# Mutating a minibinder against 3-isopropylmalate dehydratase

The target is the small subunit of bacterial 3-isopropylmalate dehydratase, an enzyme of leucine biosynthesis. The site spans a serine-rich loop and helices that mix hydrophobic side chains with arginines.

Target sequence: MDKIFRGRIWKMPDDVDTDTIIPGRRGTIPTLEEMGKYAFELLRPEFAAESKPGDIIVGGKNFGCGSSREQAPAVIGVNGVKIVIAKSFARIFFRNGFNKGLLLIECDGIQEACEDGDIIEVEVNKCVRVNGKEFPINQIPENLFKIVEDGGLAESTKKRNALLKQQGVK

Starting minibinder, 73 residues: GIEEPDYVDPRIKPSLLEEGLSLLERFLKKYQADLRVAAIELDNDDPNVVWFDLKDDKGNIIFINSNEAREII

A model of the two together, with the target as the first chain:
């Protein structure tokens, strides 16, 4: 219920598009695990090798613009980053992100308040804290947060169906 | 539920919309939830993929595209 996350920041600029997240030529790689080794290779080539589970991306405007490739949020997740905080997200990336198990948080002002490597604290449905500053964030529908916790829409649906079957619901 | 969505992307061809709504109806029956379609939008890349924003009056939200619906049902 009370969900607080803490992680080291990877600070990103405005207009990080899906080609920046994962170059289009890498889209033919057959496994997500292998594809993830190339996440951000054009902007932050060290990301895949140096990111740790629980690290957090802080971006600017229009994070995830460009194509609708679901591989973009997926390669972020496979590298252990489960939270992206940005000023705004591209519409289709926002939907794909939640469906691939990323927690996407819109937060104006956070990009300017932090630097690479800073530790950020996220109190879901309340605020983000960094460098002694606090920034309010919107509430996330409880069911949508559950989908993220379950690892995405497909995984959450499997879990829901198994539970309903166990309770005798057809 | 509400049968009329709040927004339908005008680029979606009628046959694609009909197919997408049929898939969605089957998904909603399997998911066993009373969600209405709030928005229907064409995918950025694939002209045969449609996105649905599903909502209820309790604040629940689901995003699903026609490929995901097909896979889940």
């Amino acid at each position: 219920m009370d969900k607080i996350f803490r992680g080291r920041i990877w600070k990103m600029p405005d207009d990080v598009d899906t080609d920046t997240i994962i170059p289009g030529r890498r889209g033919t790689i057959p496994t997500l695990e292998e594809m993830g080794k190339y996440a951000f290779e054009l902007l932050r080539p060290e990301f895949a090798a140096e990111s740790k589970p629980g690290d957090i991306i802080v971006g600017g405007k229009n994070f995830g613009c460009g194509s609708s490739r679901e591989q973009a949020p997926a390669v972020i997740g496979v590298n252990g980053v489960k939270i992206v905080i940005a000023k705004s997200f591209a519409r289709i990336f926002f939907r794909n992100g939640f469906n691939k198990g990323l927690l996407l948080i819109e937060c104006d002002g956070i990009q300017e308040a932090c630097e690479d490597g800073d530790i950020i604290e996220v109190e879901v449905n309340k605020c983000v804290r960094v460098n002694g500053k606090e920034f309010p964030i919107n509430q996330i529908p409880e069911n949508l947060f559950k989908i993220v916790e379950d690892g995405g829409l497909a995984e959450s649906t499997k879990k829901r169906n198994a539970l309903l079957k166990q309770q005798g619901v057809k | 539920g509400i049968e009329e969505p709040d927004y339908v992307d005008p680029r979606i061809k009628p046959s694609l919309l009909e197919e997408g709504l049929s898939l969605l109806e089957r998904f909603l029956k399997k998911y066993q939830a009373d969600l209405r379609v709030a928005a229907i939008e064409l995918d950025n890349d694939d002209p045969n993929v449609v996105w649905f924003d599903l909502k209820d009056d309790k604040g629940n939200i689901i995003f699903i595209n026609s490929n995901e619906a097909r896979e889940i049902i």

Every structure and binding effect here is computed rather than measured. Each mutant is built on the running best, initially the starting design, and compared with it.

1. What does Ile61Ser do in the binder's third strand? Ile61 rests against target Pro141, and its backbone hydrogen-bonds to target Asn143. The mutant is far inferior by the score and is dropped. Serine keeps both contacts, so the likely cost is that a small polar side chain buries less hydrophobic surface.

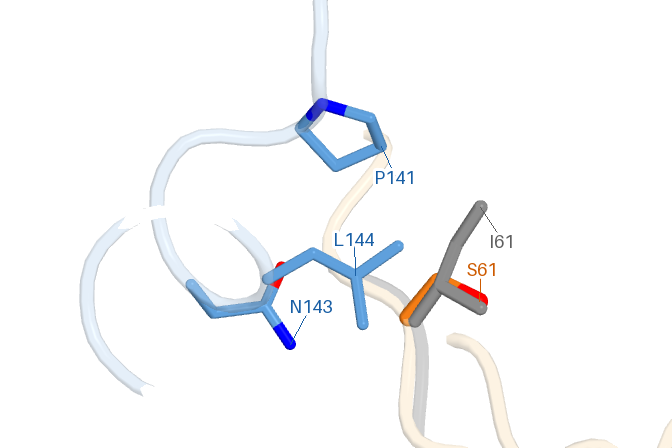
Ile61Ser beside target Pro141, Asn143 and Leu144, with the old side chain gray, the new one orange and target residues blue. Throughout, dashed lines are the polar contacts of just the one model drawn; the text goes by what most predictions agree on, which may be fewer bonds.

2. How do Gln32Met and Phe63Leu fare together? The binder's loop residue Gln32 hydrogen-bonds with target Arg160 and Lys170. Phe63, on its third strand, lies against target Phe94, Arg95 and Leu144, with a backbone hydrogen bond to Asn99. By the score, the pair is far inferior, and it is set aside. No reliable bound pose emerges, and either mutation could be responsible.

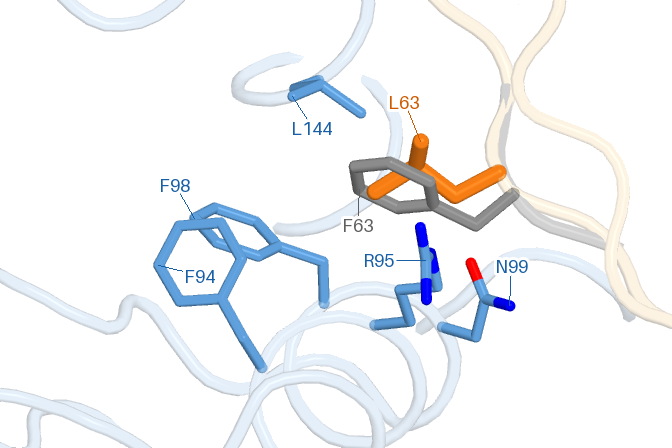
Phe63Leu among target Phe94, Arg95, Phe98, Asn99 and Leu144.

3. What about Ile72Leu, in the binder's second helix? Isoleucine here touches target Leu153 and Thr157. This mutant is superior by the score and becomes the running best. Leucine holds both contacts and adds target Ala154, probably because branching farther from the backbone fits this patch better.

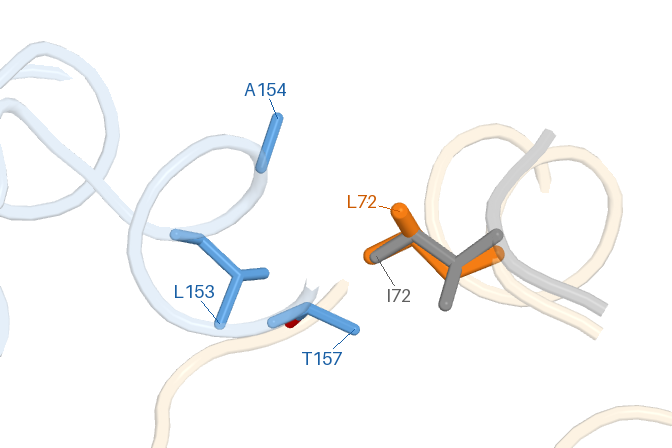
Ile72Leu beside target Leu153, Ala154 and Thr157.

4. What follows from Asp45Leu in a binder loop? Asp45 sits against target Ser67 and Ser68, hydrogen-bonding to both and to the Ser68 backbone. The result is inferior by the score, so aspartate stays. Leucine merely touches Ser67, and its inability to hydrogen-bond through its side chain plausibly matters beside this polar loop.

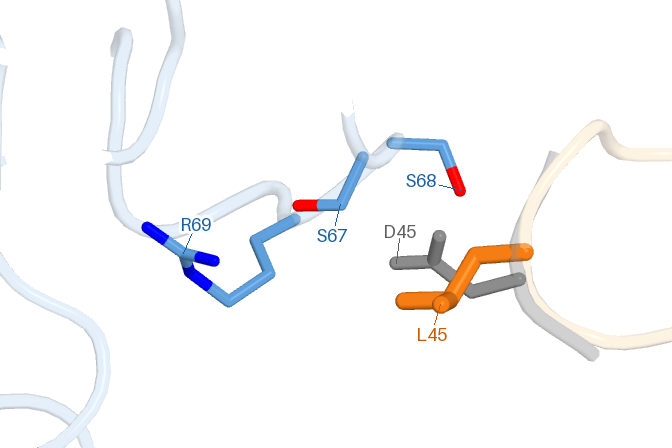
Asp45Leu beside target Ser67, Ser68 and Arg69.

5. How does the binder respond to Phe63Asp? In the running best, the ring meets target Phe98 as well as Phe94, Arg95 and Leu144. The mutant proves far inferior by the score and is discarded. It cannot be placed on the target with confidence, perhaps because a short, charged side chain suits this largely hydrophobic pocket poorly.

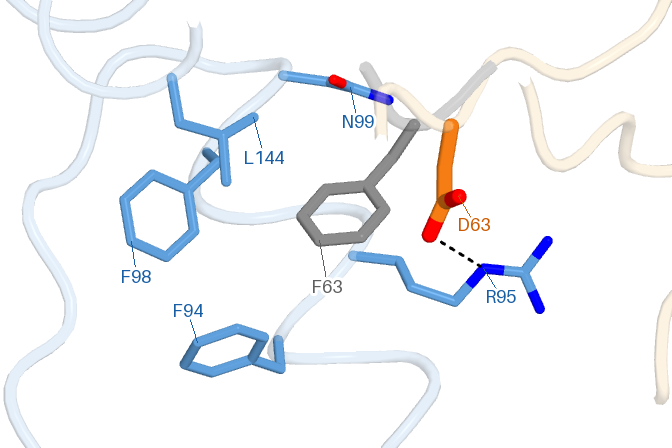
Phe63Asp among target Phe94, Arg95, Phe98, Asn99 and Leu144.

6. What happens when Phe63Tyr adds a hydroxyl to the ring in that same pocket? The mutant is about level by the score, and phenylalanine stays. Tyrosine loses target Phe98 but keeps the other contacts, including the backbone bond to target Asn99. The shared aromatic ring seems to be what counts.

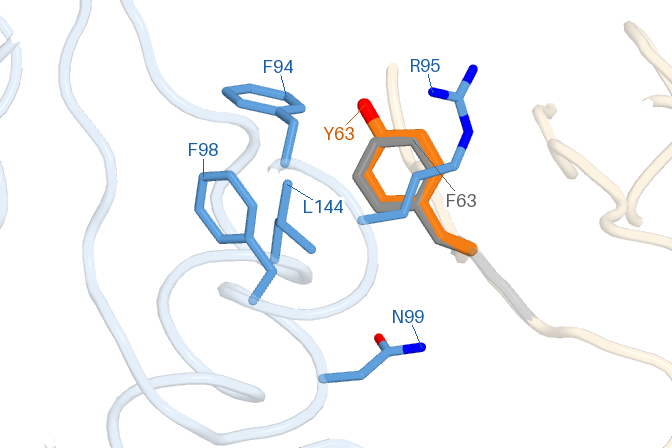
Phe63Tyr among target Phe94, Arg95, Phe98, Asn99 and Leu144.

7. What comes of pairing Tyr31Arg with Asp45Pro? Tyr31, in the binder's first helix, contacts target Thr157, Arg160 and Asn161, while binder Asp45 bonds to the two target serines. The score is essentially unchanged, and neither mutation is kept. Arg31 hydrogen-bonds to Thr157 but brings a positive charge near Arg160. Pro45 only touches target Ser67, while binder Asn44 gains backbone hydrogen bonds with target Ser68. Gains and losses may cancel, though the two mutations cannot be judged separately.

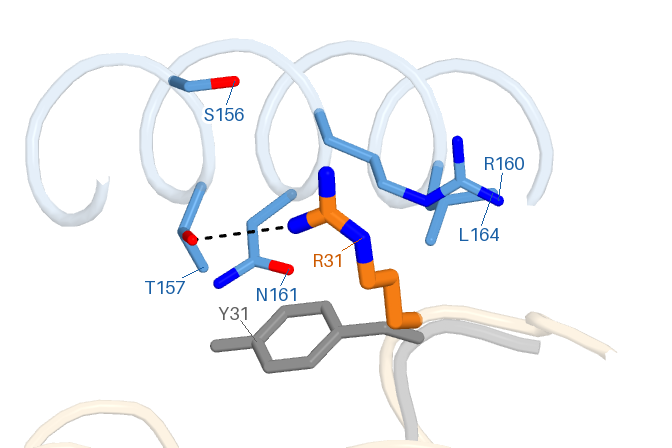
Tyr31Arg beside target Ser156, Thr157, Arg160, Asn161 and Leu164.

8. Where does Phe63Ile leave the design? It replaces the binder ring that lies among target Phe94, Arg95, Phe98 and Leu144. The score marks it as far inferior, and it is dropped. With no dependable pose to inspect, the inference is that hydrophobicity alone cannot replace the ring's size and flat shape.

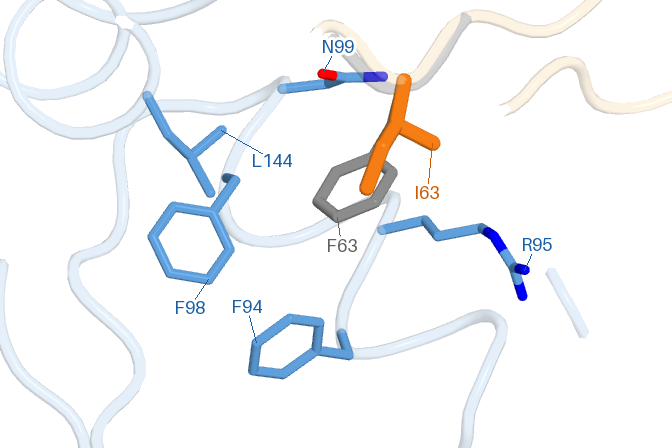
Phe63Ile among target Phe94, Arg95, Phe98, Asn99 and Leu144.

9. What is the effect of Asp43His? This binder loop aspartate hydrogen-bonds to target Ser68. The mutant is inferior by a wide margin in the score, so Asp43 remains. Histidine only grazes Ser68, and binder Asp45 also loses hydrogen bonds to both target serines. The bulkier side chain probably unsettles the loop's wider polar network.

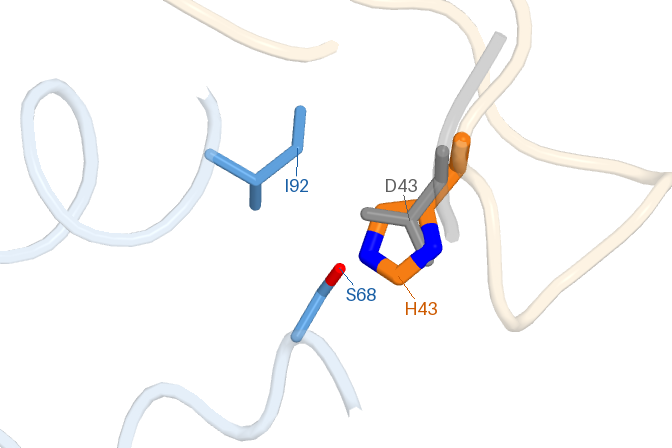
Asp43His beside target Ser68 and Ile92.

10. And Phe63Val, at the binder position that packs against target Phe94, Arg95, Phe98 and Leu144? It is far inferior by the score and goes no further. No trustworthy pose is found. Valine favors strands, but is presumably too short to fill the space left by the ring.

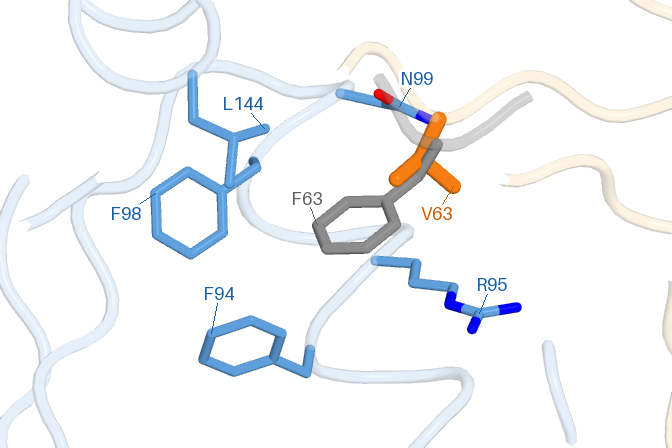
Phe63Val among target Phe94, Arg95, Phe98, Asn99 and Leu144.

11. What do Phe63Glu and Ile64His do side by side? Binder Phe63 occupies the pocket by target Phe94, and its strand neighbor Ile64 touches target Leu153. Together they are far inferior by the score, and both are discarded. The binding pose is uncertain. Making two hydrophobic contacts polar is a likely cause, though neither mutation is tested alone.

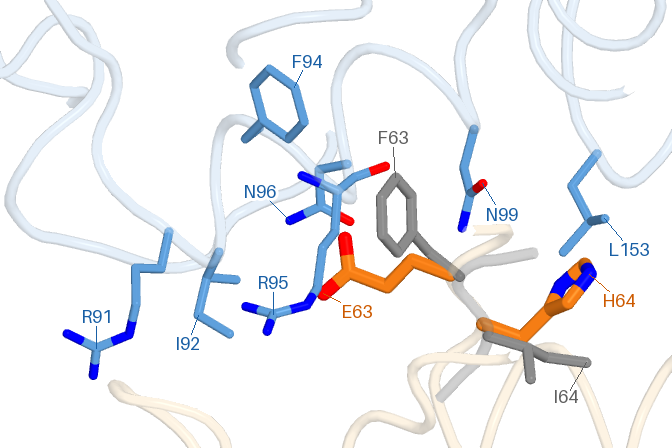
Phe63Glu and Ile64His laid onto the earlier design's pose, with target Arg91, Ile92, Phe94, Arg95, Asn96, Asn99 and Leu153.

12. How does Asn44Asp play out in the binder loop? Asn44 hydrogen-bonds to the backbone of target Gly66 and leans on Ser68 and Ile92. By the score it is a near tie, and asparagine is retained. Aspartate keeps only the Ile92 contact, which suggests that the others contribute little or that their loss is offset.

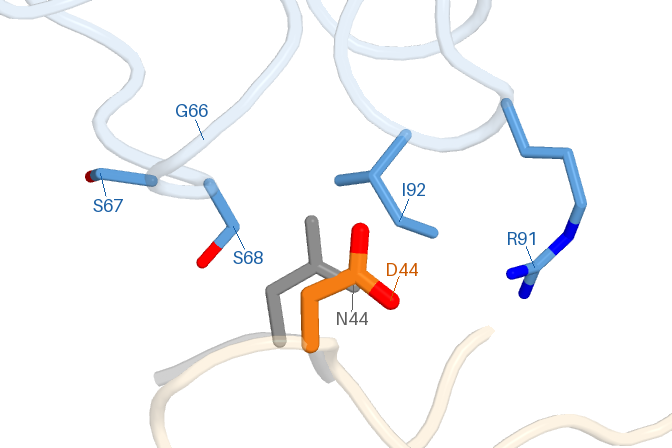
Asn44Asp beside target Gly66, Ser67, Ser68, Arg91 and Ile92.

13. What if Asp45Leu comes with Leu72Gln? Binder Asp45 bonds to the target serines, and binder Leu72 covers target Leu153, Ala154 and Thr157. The combination is far inferior by the score and is left behind. Leu45 makes just a backbone hydrogen bond to target Ser68, Gln72 hardly reaches Thr157, and binder Ile64 loses Leu153. Since Asp45Leu alone costs less, a polar glutamine on this hydrophobic patch probably adds to the damage.

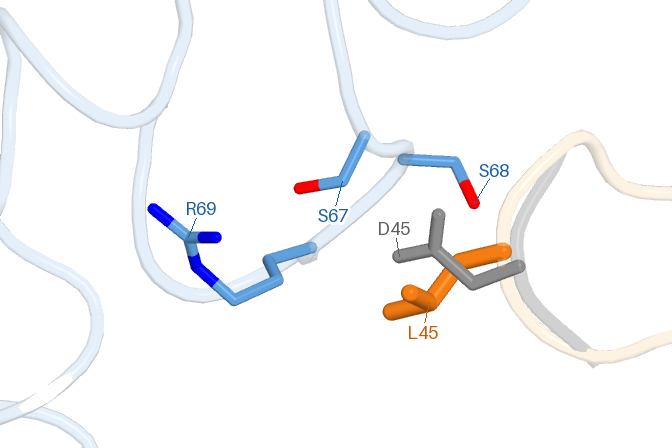
Asp45Leu beside target Ser67, Ser68 and Arg69.

14. What does Ala39Met change in the binder's first strand, where alanine has no lasting contact with the target? The mutant comes out superior by the score and is the new running best. Methionine makes no steady contact either. Elsewhere, binder Lys30 and Gln32 gain contacts with target Asn161 and Leu164, respectively, but these shifts do not clearly explain the result.

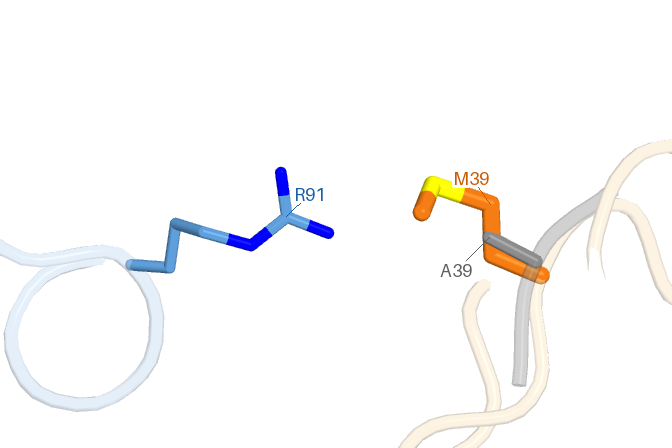
Ala39Met with target Arg91.

15. How do Leu16Val and Ala33Ile fare as a pair? Leu16, in the binder's first helix, has no stable target contact, and its loop residue Ala33 only brushes target Arg160. By the score the mutant is superior, and both mutations join the running best. Ile33 now packs against Arg160, while Val16 still lacks a steady contact. The added packing may help, but neither mutation can take the credit alone.

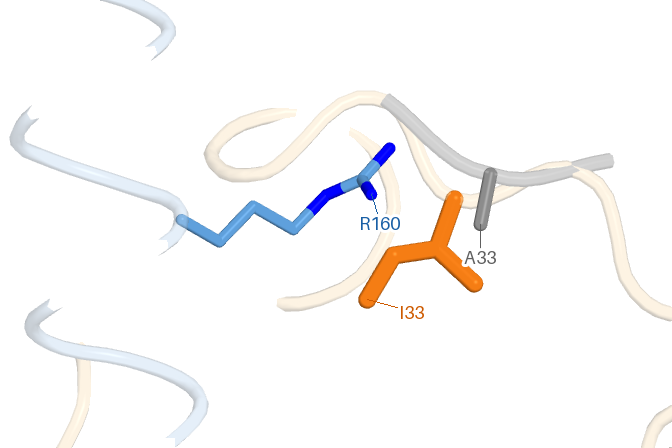
Ala33Ile beside target Arg160.

The best design overall carries Leu16Val, Ala33Ile, Ala39Met and Ile72Leu. It is far superior to the start by the score, and its interface is predicted with confidence.

Final sequence: GIEEPDYVDPRIKPSVLEEGLSLLERFLKKYQIDLRVAMIELDNDDPNVVWFDLKDDKGNIIFINSNEARELI

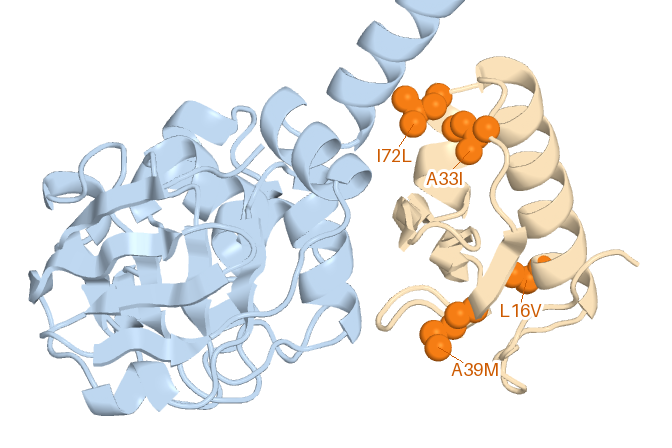
The final complex, with the target pale blue, the binder pale orange and side chains that differ from the start as orange spheres.

So what does this target want from a binder? The predictions favor an aromatic ring at binder position 63, either phenylalanine or tyrosine, against target Phe94, Arg95 and Leu144. They also favor hydrophobic support from isoleucine at 61 and leucine at 72, and aspartates at 43 and 45 facing the target's serine loop. Methionine at 39 is preferred for unclear reasons, as is the pairing of Val16 with Ile33.

In the final model, binder Glu41 forms salt bridges with target Arg91 and Arg95, binder Asp53 pairs with Arg95, and binder Trp51 lies across target Ile92, Arg95 and Asn96, though no mutant tests these positions. The predictions argue against aliphatic or acidic residues at binder position 63, serine at 61, histidine at 43, leucine at 45 and, probably, glutamine at 72.